# Substitutions in a minibinder against YciE

Target, the ferritin-like metal-binding protein YciE from Ohtaekwangia: MKKSILTVQDVFTLLLQEMYFTEDRFRHELASYISQVTSVTLKEEMNRYAESTQYKLLKLERIFNYLFNESSSRKSEVIEKMIAETNTILQVADSGCMKDILMMGCIQNVNAYKTASYRTACLFSVVLELDTVGDLLQQILKWEKQAGDALALLASREFCRLTGEISKQEDNAWKID

Starting minibinder, 63 residues: MLIVRALKRQKGLTSSEKEAAFDILEAYFRSGGDDALLERSVDAEEFSPEVKRELKRRARAAA

Here is the predicted structure of the unmutated complex.
Amino acid sequence: MKKSILTVQDVFTLLLQEMYFTEDRFRHELASYISQVTSVTLKEEMNRYAESTQYKLLKLERIFNYLFNESSSRKSEVIEKMIAETNTILQVADSGCMKDILMMGCIQNVNAYKTASYRTACLFSVVLELDTVGDLLQQILKWEKQAGDALALLASREFCRLTGEISKQEDNAWKID
Amino acid sequence: MLIVRALKRQKGLTSSEKEAAFDILEAYFRSGGDDALLERSVDAEEFSPEVKRELKRRARAAA
Repeated sequence: MKKSILTVQDVFTLLLQEMYFTEDRFRHELASYISQVTSVTLKEEMNRYAESTQYKLLKLERIFNYLFNESSSRKSEVIEKMIAETNTILQVADSGCMKDILMMGCIQNVNAYKTASYRTACLFSVVLELDTVGDLLQQILKWEKQAGDALALLASREFCRLTGEISKQEDNAWKID
Repeated sequence: MLIVRALKRQKGLTSSEKEAAFDILEAYFRSGGDDALLERSVDAEEFSPEVKRELKRRARAAA
């Protein structure tokens, strides 16, 4: 963006466009990520997260229909860099268990970014007195928070098991010589 | 995807029809692609036959 942001409405518009890009861009990567992880419970949660992106995109389309009569998208450098880092980490992971651990962290980071962005969008909707749009955004925020809680619970349950599997592989590699 | 925008551009939807389409699609996606739900929901609305067919086709392709 080369020119100054002039109004609160301009900031809100840019944020919504950025979130549309973010949802669409990340959902395209999720299928590849699901194929690279080994934990069944992680795959199941990632599939649920990917499915939720479809109705989040639909609700953003609905919001744009109220505001602009047409949807639009604006590139997020944040999500692009998160995806680039995720791809790099997956390429250097030595084992499926390591990929599982790293993927849990990466998805939680994306979820946190989206949650913060939707929370901010909700605040803009209140300031701009956009009640219908605000209600739609609160629904998306609720879904993203629920996904975050599910991911955190999954991570707390799987982390010790996966790190234990990595330690066994290291011990076996040393014994094999 | 931009299913309702595509229908709006090609077929011309009223505000009421757009709202119905958004409700139907959201319920379909949140159900994990329940095809019977999609069929019942679309057929219950007063869309033209062409809009009904196209909405079902685009919803299934996106799911």

The site centred on a helical stretch of the target from Q54 to Y66 and the loop after it, together with Y20 and W143. The binder's N-terminus and helix 1 met target Y20, E61 and the loop. Binder helix 2 lay along the helical stretch, with hydrophobic side chains around target L58 and acidic ones facing target K59 and R62.

All structures and effects on binding came from computational prediction, and none was measured. Each mutant was made from the best design so far, called the parent sequence, and compared with it.

## K8L+F22L

With K8L+F22L, the binder's predicted hold on the target loosened greatly. In helix 1, K8 had hydrogen-bonded to target N69, and in helix 2, F22 had rested against target L58, E61, R62 and N65. The mutant could not be placed reliably. Leucine lacks both lysine's amine and phenylalanine's broad ring, so either loss could have mattered.

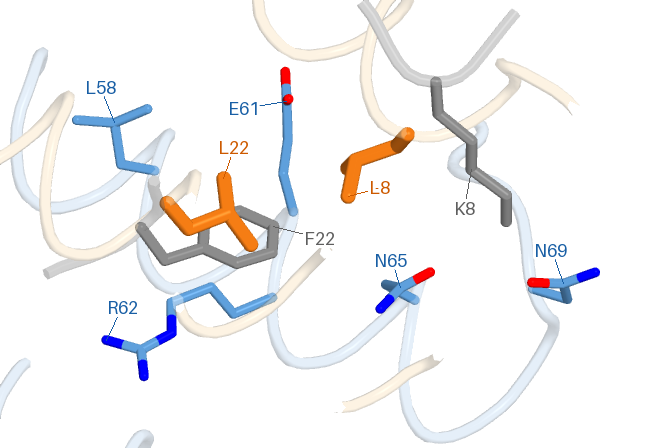
K8L+F22L near target L58, R62 and N69, with old side chains gray, new ones orange and target residues blue. These views use one predicted model apiece and draw its polar contacts as dashes; the text goes by what most predictions agree on, which may be fewer bonds.

## R5M

The sequence containing R5M was predicted to bind more tightly. This helix 1 position kept its backbone hydrogen bond to target E61 and traded a hydrogen bond to the target S71 backbone for packing against target E61, F64, N65 and S71. A flexible, nonpolar side chain probably suited that surface better. R5M was carried forward.

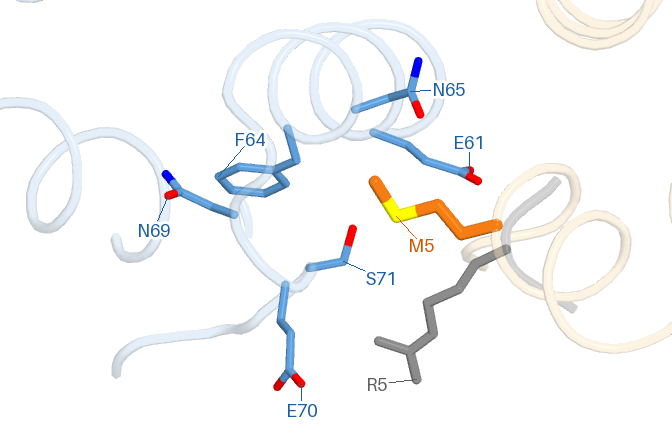
R5M beside target E61, F64, N65 and S71.

## L2F+S16R

The L2F+S16R mutant was modelled as a better binder and became the parent sequence. In the N-terminal loop, F2 kept leucine's packing against target Y20 and E61 and also reached S71, though its backbone hydrogen bond to E61 went. Binder M1 gained a backbone hydrogen bond to target Y20. Position 16, in helix 2, made no lasting contact before or after, so the larger ring seemed the likelier cause, but it was not tested alone.

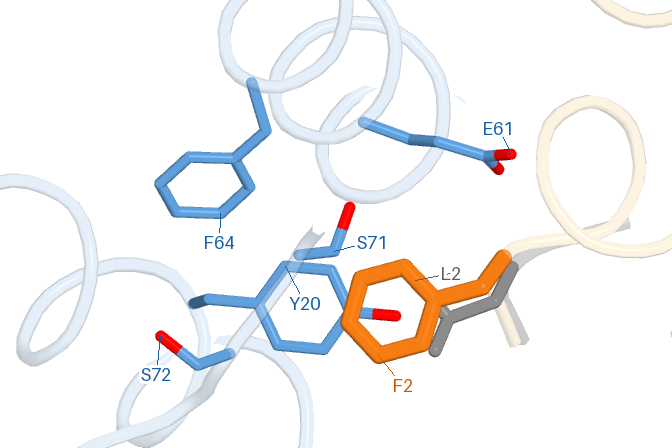
L2F beside target Y20, E61 and S71.

## E19Q

Once the binder acquired E19Q, the complex was predicted to be much less stable. E19, in helix 2, had formed a salt bridge with target R62 and a hydrogen bond to target Y66. Glutamine managed only a hydrogen bond to R62, and new packing of binder F2 against target F64 did not compensate. Glutamine is close to glutamate in size, which suggested that the negative charge mattered.

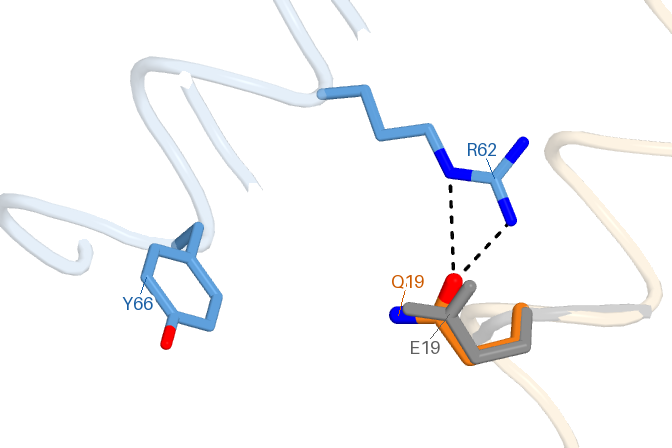
E19Q facing target R62 and Y66.

## E19Q+F22N

With E19Q+F22N, the computed hold weakened sharply, and no dependable binding mode emerged. Binder E19 and F22 had both engaged target R62, one by charge and one by packing. Neutral amides presumably replaced neither role.

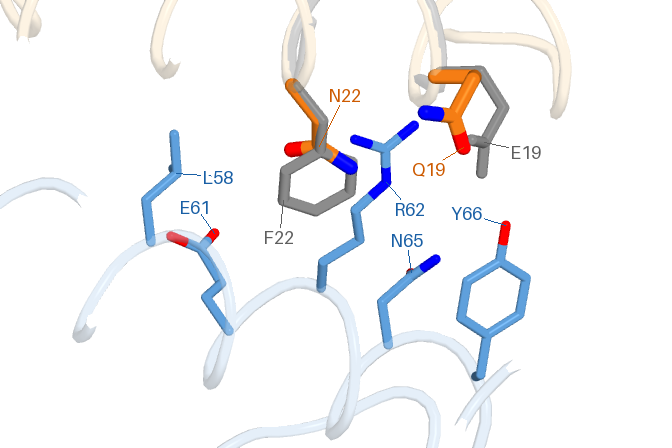
E19Q+F22N overlaid on the parent's pose, near target L58, R62 and Y66.

## V4K+R30K

The sequence containing V4K+R30K was predicted to bind far more loosely, with its position uncertain. The backbone of V4, in helix 1, had bonded to target E61, while R30, in helix 2, had lain against target Y55 and W143. Lysine lacks the flat guanidinium group that suits aromatic neighbours, but the added charge at position 4 could equally have been responsible.

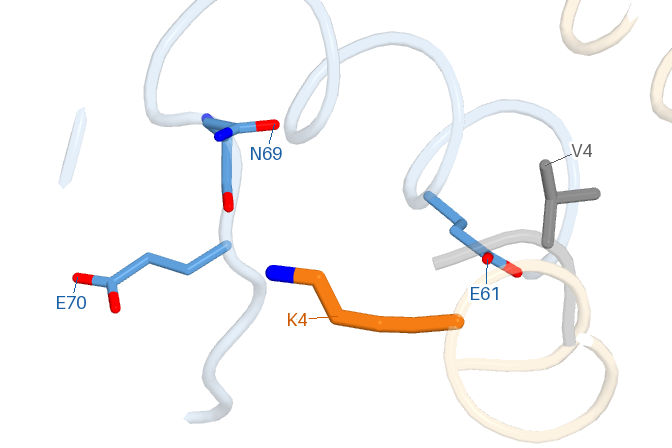
V4K overlaid on the parent's pose, near target E61, N69 and E70.

## A6E+K18V

The A6E+K18V mutant bound far better in the prediction, and both substitutions were kept. Position 6, in helix 1, had no persistent target contact in either form. In helix 2, K18 had hydrogen-bonded to target N65, which valine only grazed. Binder K8 now bonded to N65 and binder F2 reached target F64, while binder E26 lost its packing against target W143. Removing K18 may have freed N65 for K8, but the contacts did not fully explain so large a gain.

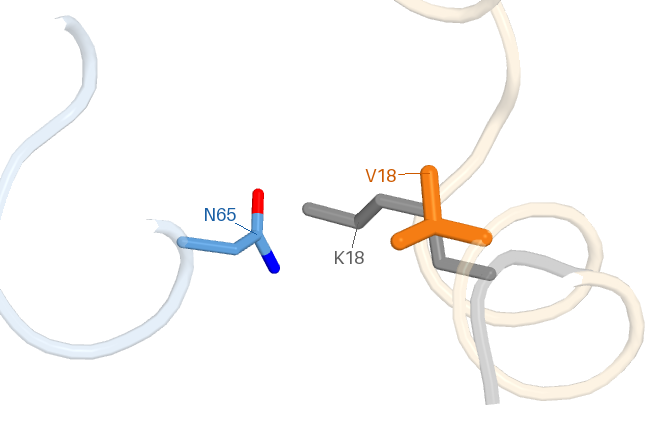
K18V beside target N65.

## E19A+F22H

With E19A+F22H in the binder, the expected stability of the complex fell steeply, and its geometry was unresolved. Alanine could not reproduce glutamate's bonds to target R62 and Y66. Histidine offered a smaller, more polar ring, possibly a poorer match for target L58.

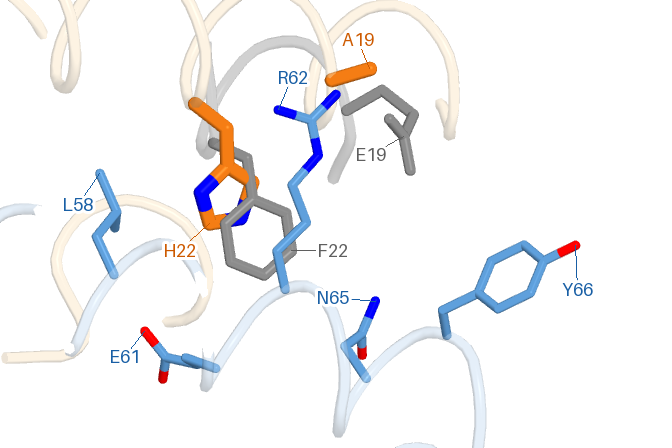
E19A+F22H near target L58, R62, N65 and Y66.

## E19R+L25M

With E19R+L25M, the modelled hold loosened greatly, leaving no trustworthy placement. Arginine at position 19 would put a positive charge opposite target R62, a plausible source of repulsion. L25, in helix 2, had touched target L58, and the effect of replacing it could not be separated.

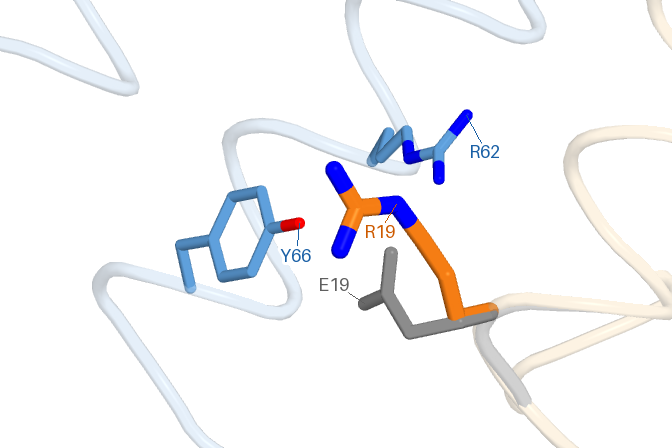
E19R overlaid on the parent's pose, facing target R62 and Y66.

## E26Q+R30W

The sequence containing E26Q+R30W was computed to bind much more loosely, in no clear orientation. E26Q removed the charge behind a helix 2 salt bridge to target K59. Tryptophan may also have been too bulky for the place binder R30 had occupied against target Y55 and W143.

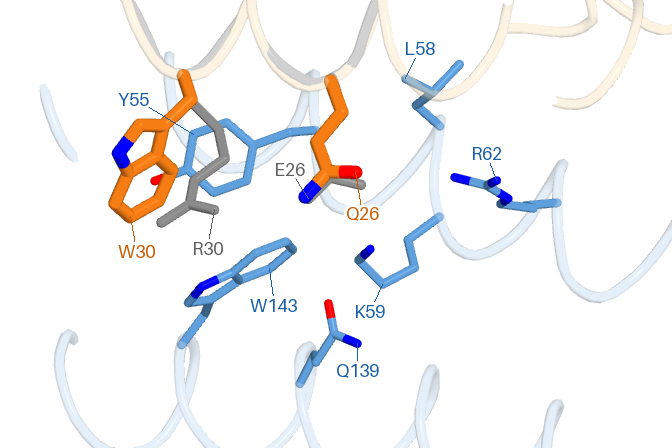
E26Q+R30W overlaid on the parent's pose, near target Y55, K59 and W143.

## M5R

The M5R reversion was predicted to bind worse. Arginine recovered hydrogen bonding to target S71 and leaned against it, but gave up methionine's packing against target E61, F64, N65 and E70. Binder K8 also lost its bond to target N69. As with R5M, nonpolar packing appeared to be worth more here than polar bonds, and M5 stayed.

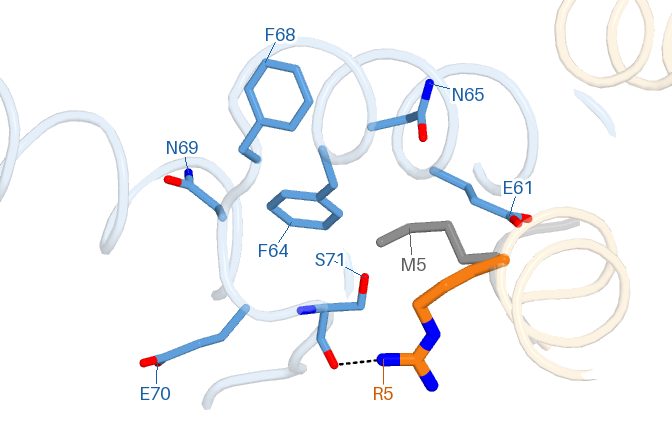
M5R beside target F64, N65, E70 and S71.

## E19D+F22N

After the binder acquired E19D+F22N, the modelled complex was far less stable and had no well-defined arrangement. Aspartate kept the charge but may have been too short to span target R62 and Y66. The simultaneous loss of the binder's F22 ring left that question open.

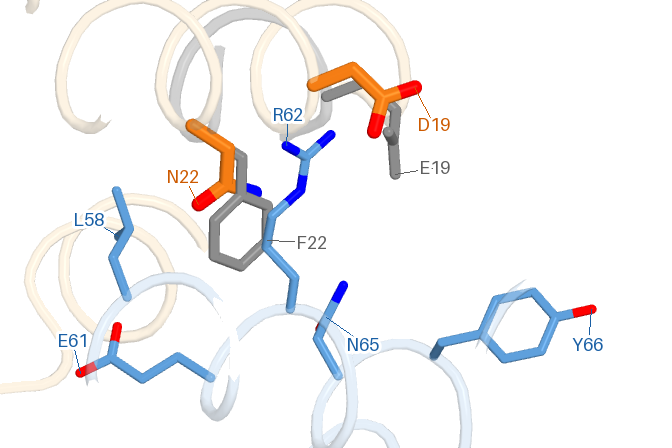
E19D+F22N near target L58, R62 and Y66.

## M1Y+E26Y

With M1Y+E26Y, the predicted hold slackened severely, and the new contacts could not be assigned. Binder M1 had bonded to target Y20 through its backbone, which tyrosine could in principle also do. Losing the salt bridge from binder E26 to target K59 was the simpler explanation, though unproven.

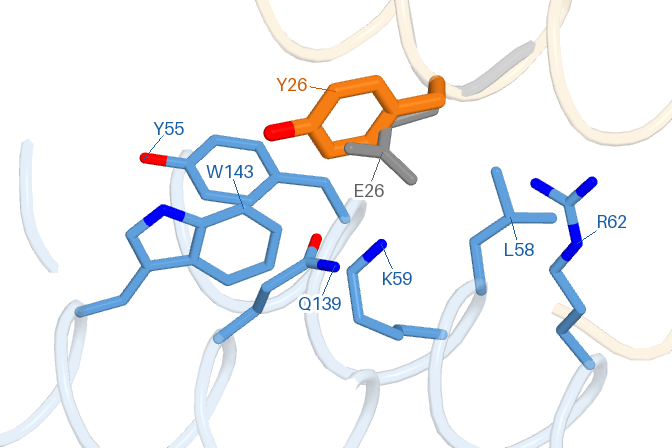
E26Y overlaid on the parent's pose, near target Y55, K59 and W143.

## F2Y

The sequence containing F2Y was predicted to bind about as tightly as the parent sequence, which was retained. Tyrosine preserved the packing against target Y20, E61, F64 and S71, and exchanged packing against target S72 for a hydrogen bond to its backbone. Binder E26 regained contact with target W143. The shared aromatic ring apparently did the work.

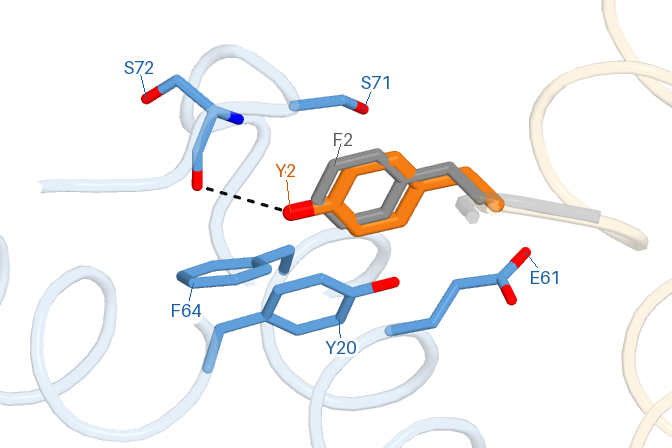
F2Y beside target Y20, F64 and S72.

## F22K+F29M

The F22K+F29M mutant was modelled as a far worse binder, without a credible docking position. Lysine would replace the F22 ring with a positive charge beside target R62, probably an unfavourable pairing. F29M removed another helix 2 ring, which had covered target Q54, Y55 and L58.

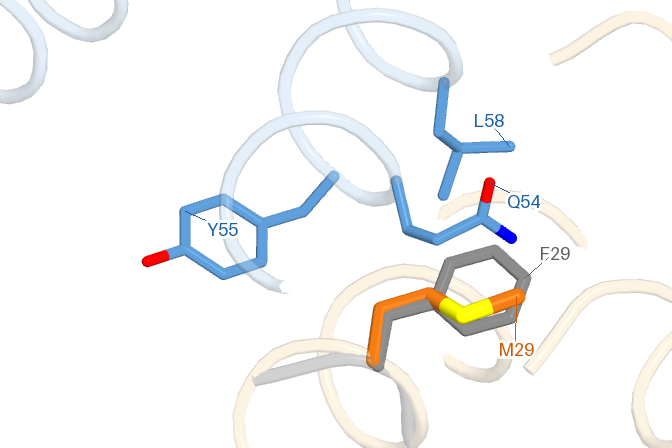
F29M overlaid on the parent's pose, near target Q54, Y55 and L58.

## F2S+F29M

Once the binder carried F2S+F29M, the complex was expected to be less stable. M29 still contacted target Q54, Y55 and L58. Serine touched and hydrogen-bonded to target E61 but lost the ring's other partners. Backbone hydrogen bonds from binder M1 to target Y20 and from binder I3 and V4 to target E61 also disappeared, although binder E26 regained target W143. This suggested that F2 helped seat the N-terminus, without excluding a cost from F29M.

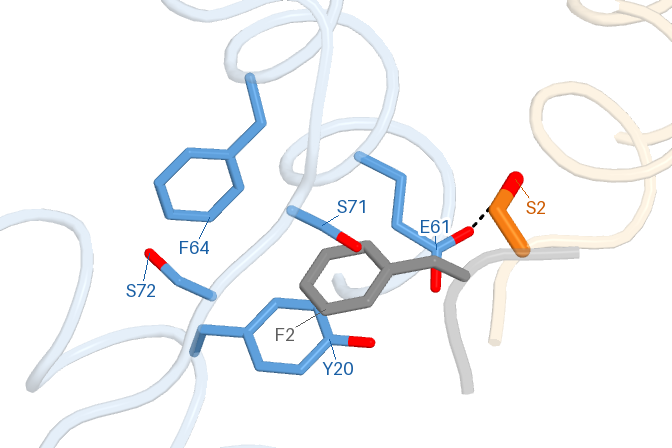
F2S beside target Y20, E61 and F64.

## M5Y+F29V

With M5Y+F29V, the computed hold became much looser. Tyrosine kept the backbone bond to target E61 but packed against loop residues E70 and S71, leaving the target helix. Valine retained the partners of F29. Binder F22 lost target L58 and binder R30 lost target W143, while binder E26 gained target L58 and R62, and R30 bonded to target Y55. Helix 2 may have shifted in response to either substitution.

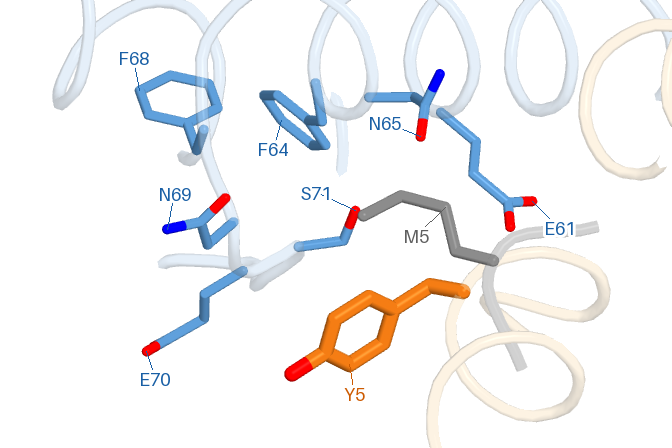
M5Y beside target E61, F64, E70 and S71.

## M1W+F22D

The sequence containing M1W+F22D was predicted to bind far more loosely, and its placement was unreliable. Aspartate would put a short acid near target L58 and E61, probably sacrificing packing and adding repulsion. The contribution of the N-terminal tryptophan was unknown.

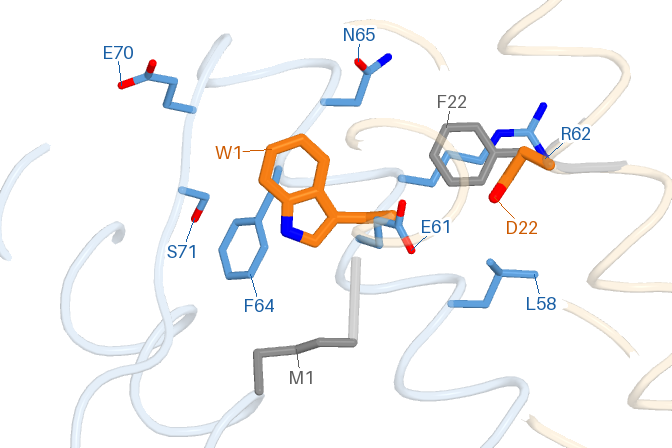
M1W+F22D overlaid on the parent's pose, near target L58, E61, R62 and F64.

## F2M+E19Y

The F2M+E19Y mutant bound much worse in the model, with no settled interface. Methionine removed the ring lying against target Y20 and F64, and tyrosine removed the charge paired with target R62. The result was consistent with E19Q, although both substitutions may have contributed.

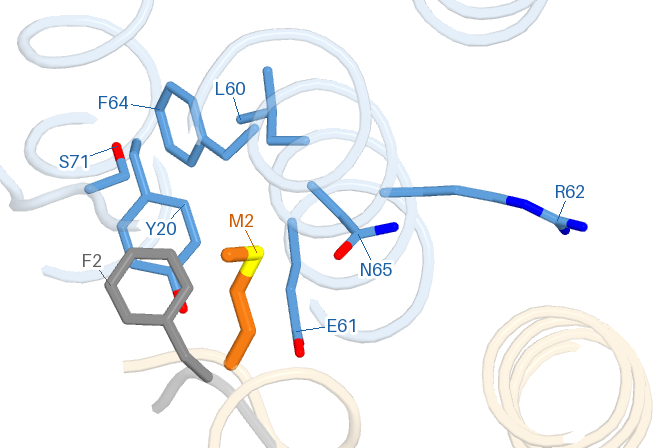
F2M overlaid on the parent's pose, near target Y20, E61 and F64.

## L2F+R5M+A6E+S16R+K18V

The best design overall was predicted to bind far better than the start, through a confidently modelled interface: MFIVMELKRQKGLTSREVEAAFDILEAYFRSGGDDALLERSVDAEEFSPEVKRELKRRARAAA

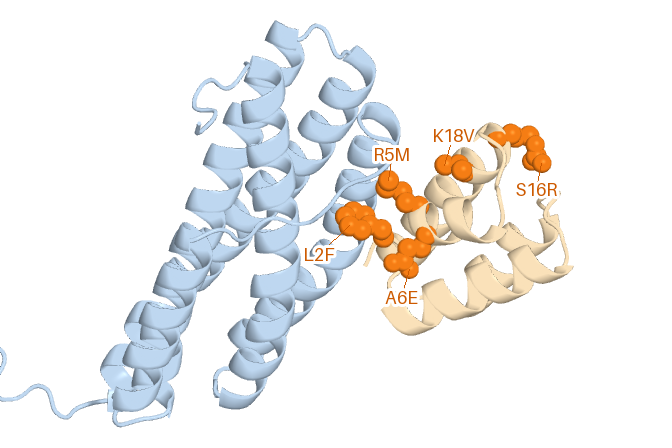
The final complex, with the target pale blue, the binder pale orange and side chains that differ from the start as orange spheres.

At the binder's N-terminus, the predictions favored an aromatic ring at position 2, either phenylalanine or tyrosine, against target Y20 and F64. They preferred methionine to arginine at position 5, with the backbone of binder residues 3 to 5 bonded to target E61 and binder K8 reaching target N65 and N69. Binder E6 and V18 were favored as a pair despite making little direct contact.

On helix 2, they favored glutamate at position 19 for target R62 and Y66, where even glutamine was costly. The best design also kept hydrophobic F22, L25 and F29 around target L58, acidic D23 and E26 opposite target R62 and K59, and R30 against target Y55 and W143. Support for these was less direct, since D23 was never varied and the rest changed only in double mutants. The predictions argued against neutralising or reversing the acids facing the target's basic residues, and against small, polar or charged replacements for the binder's rings at positions 2 and 22.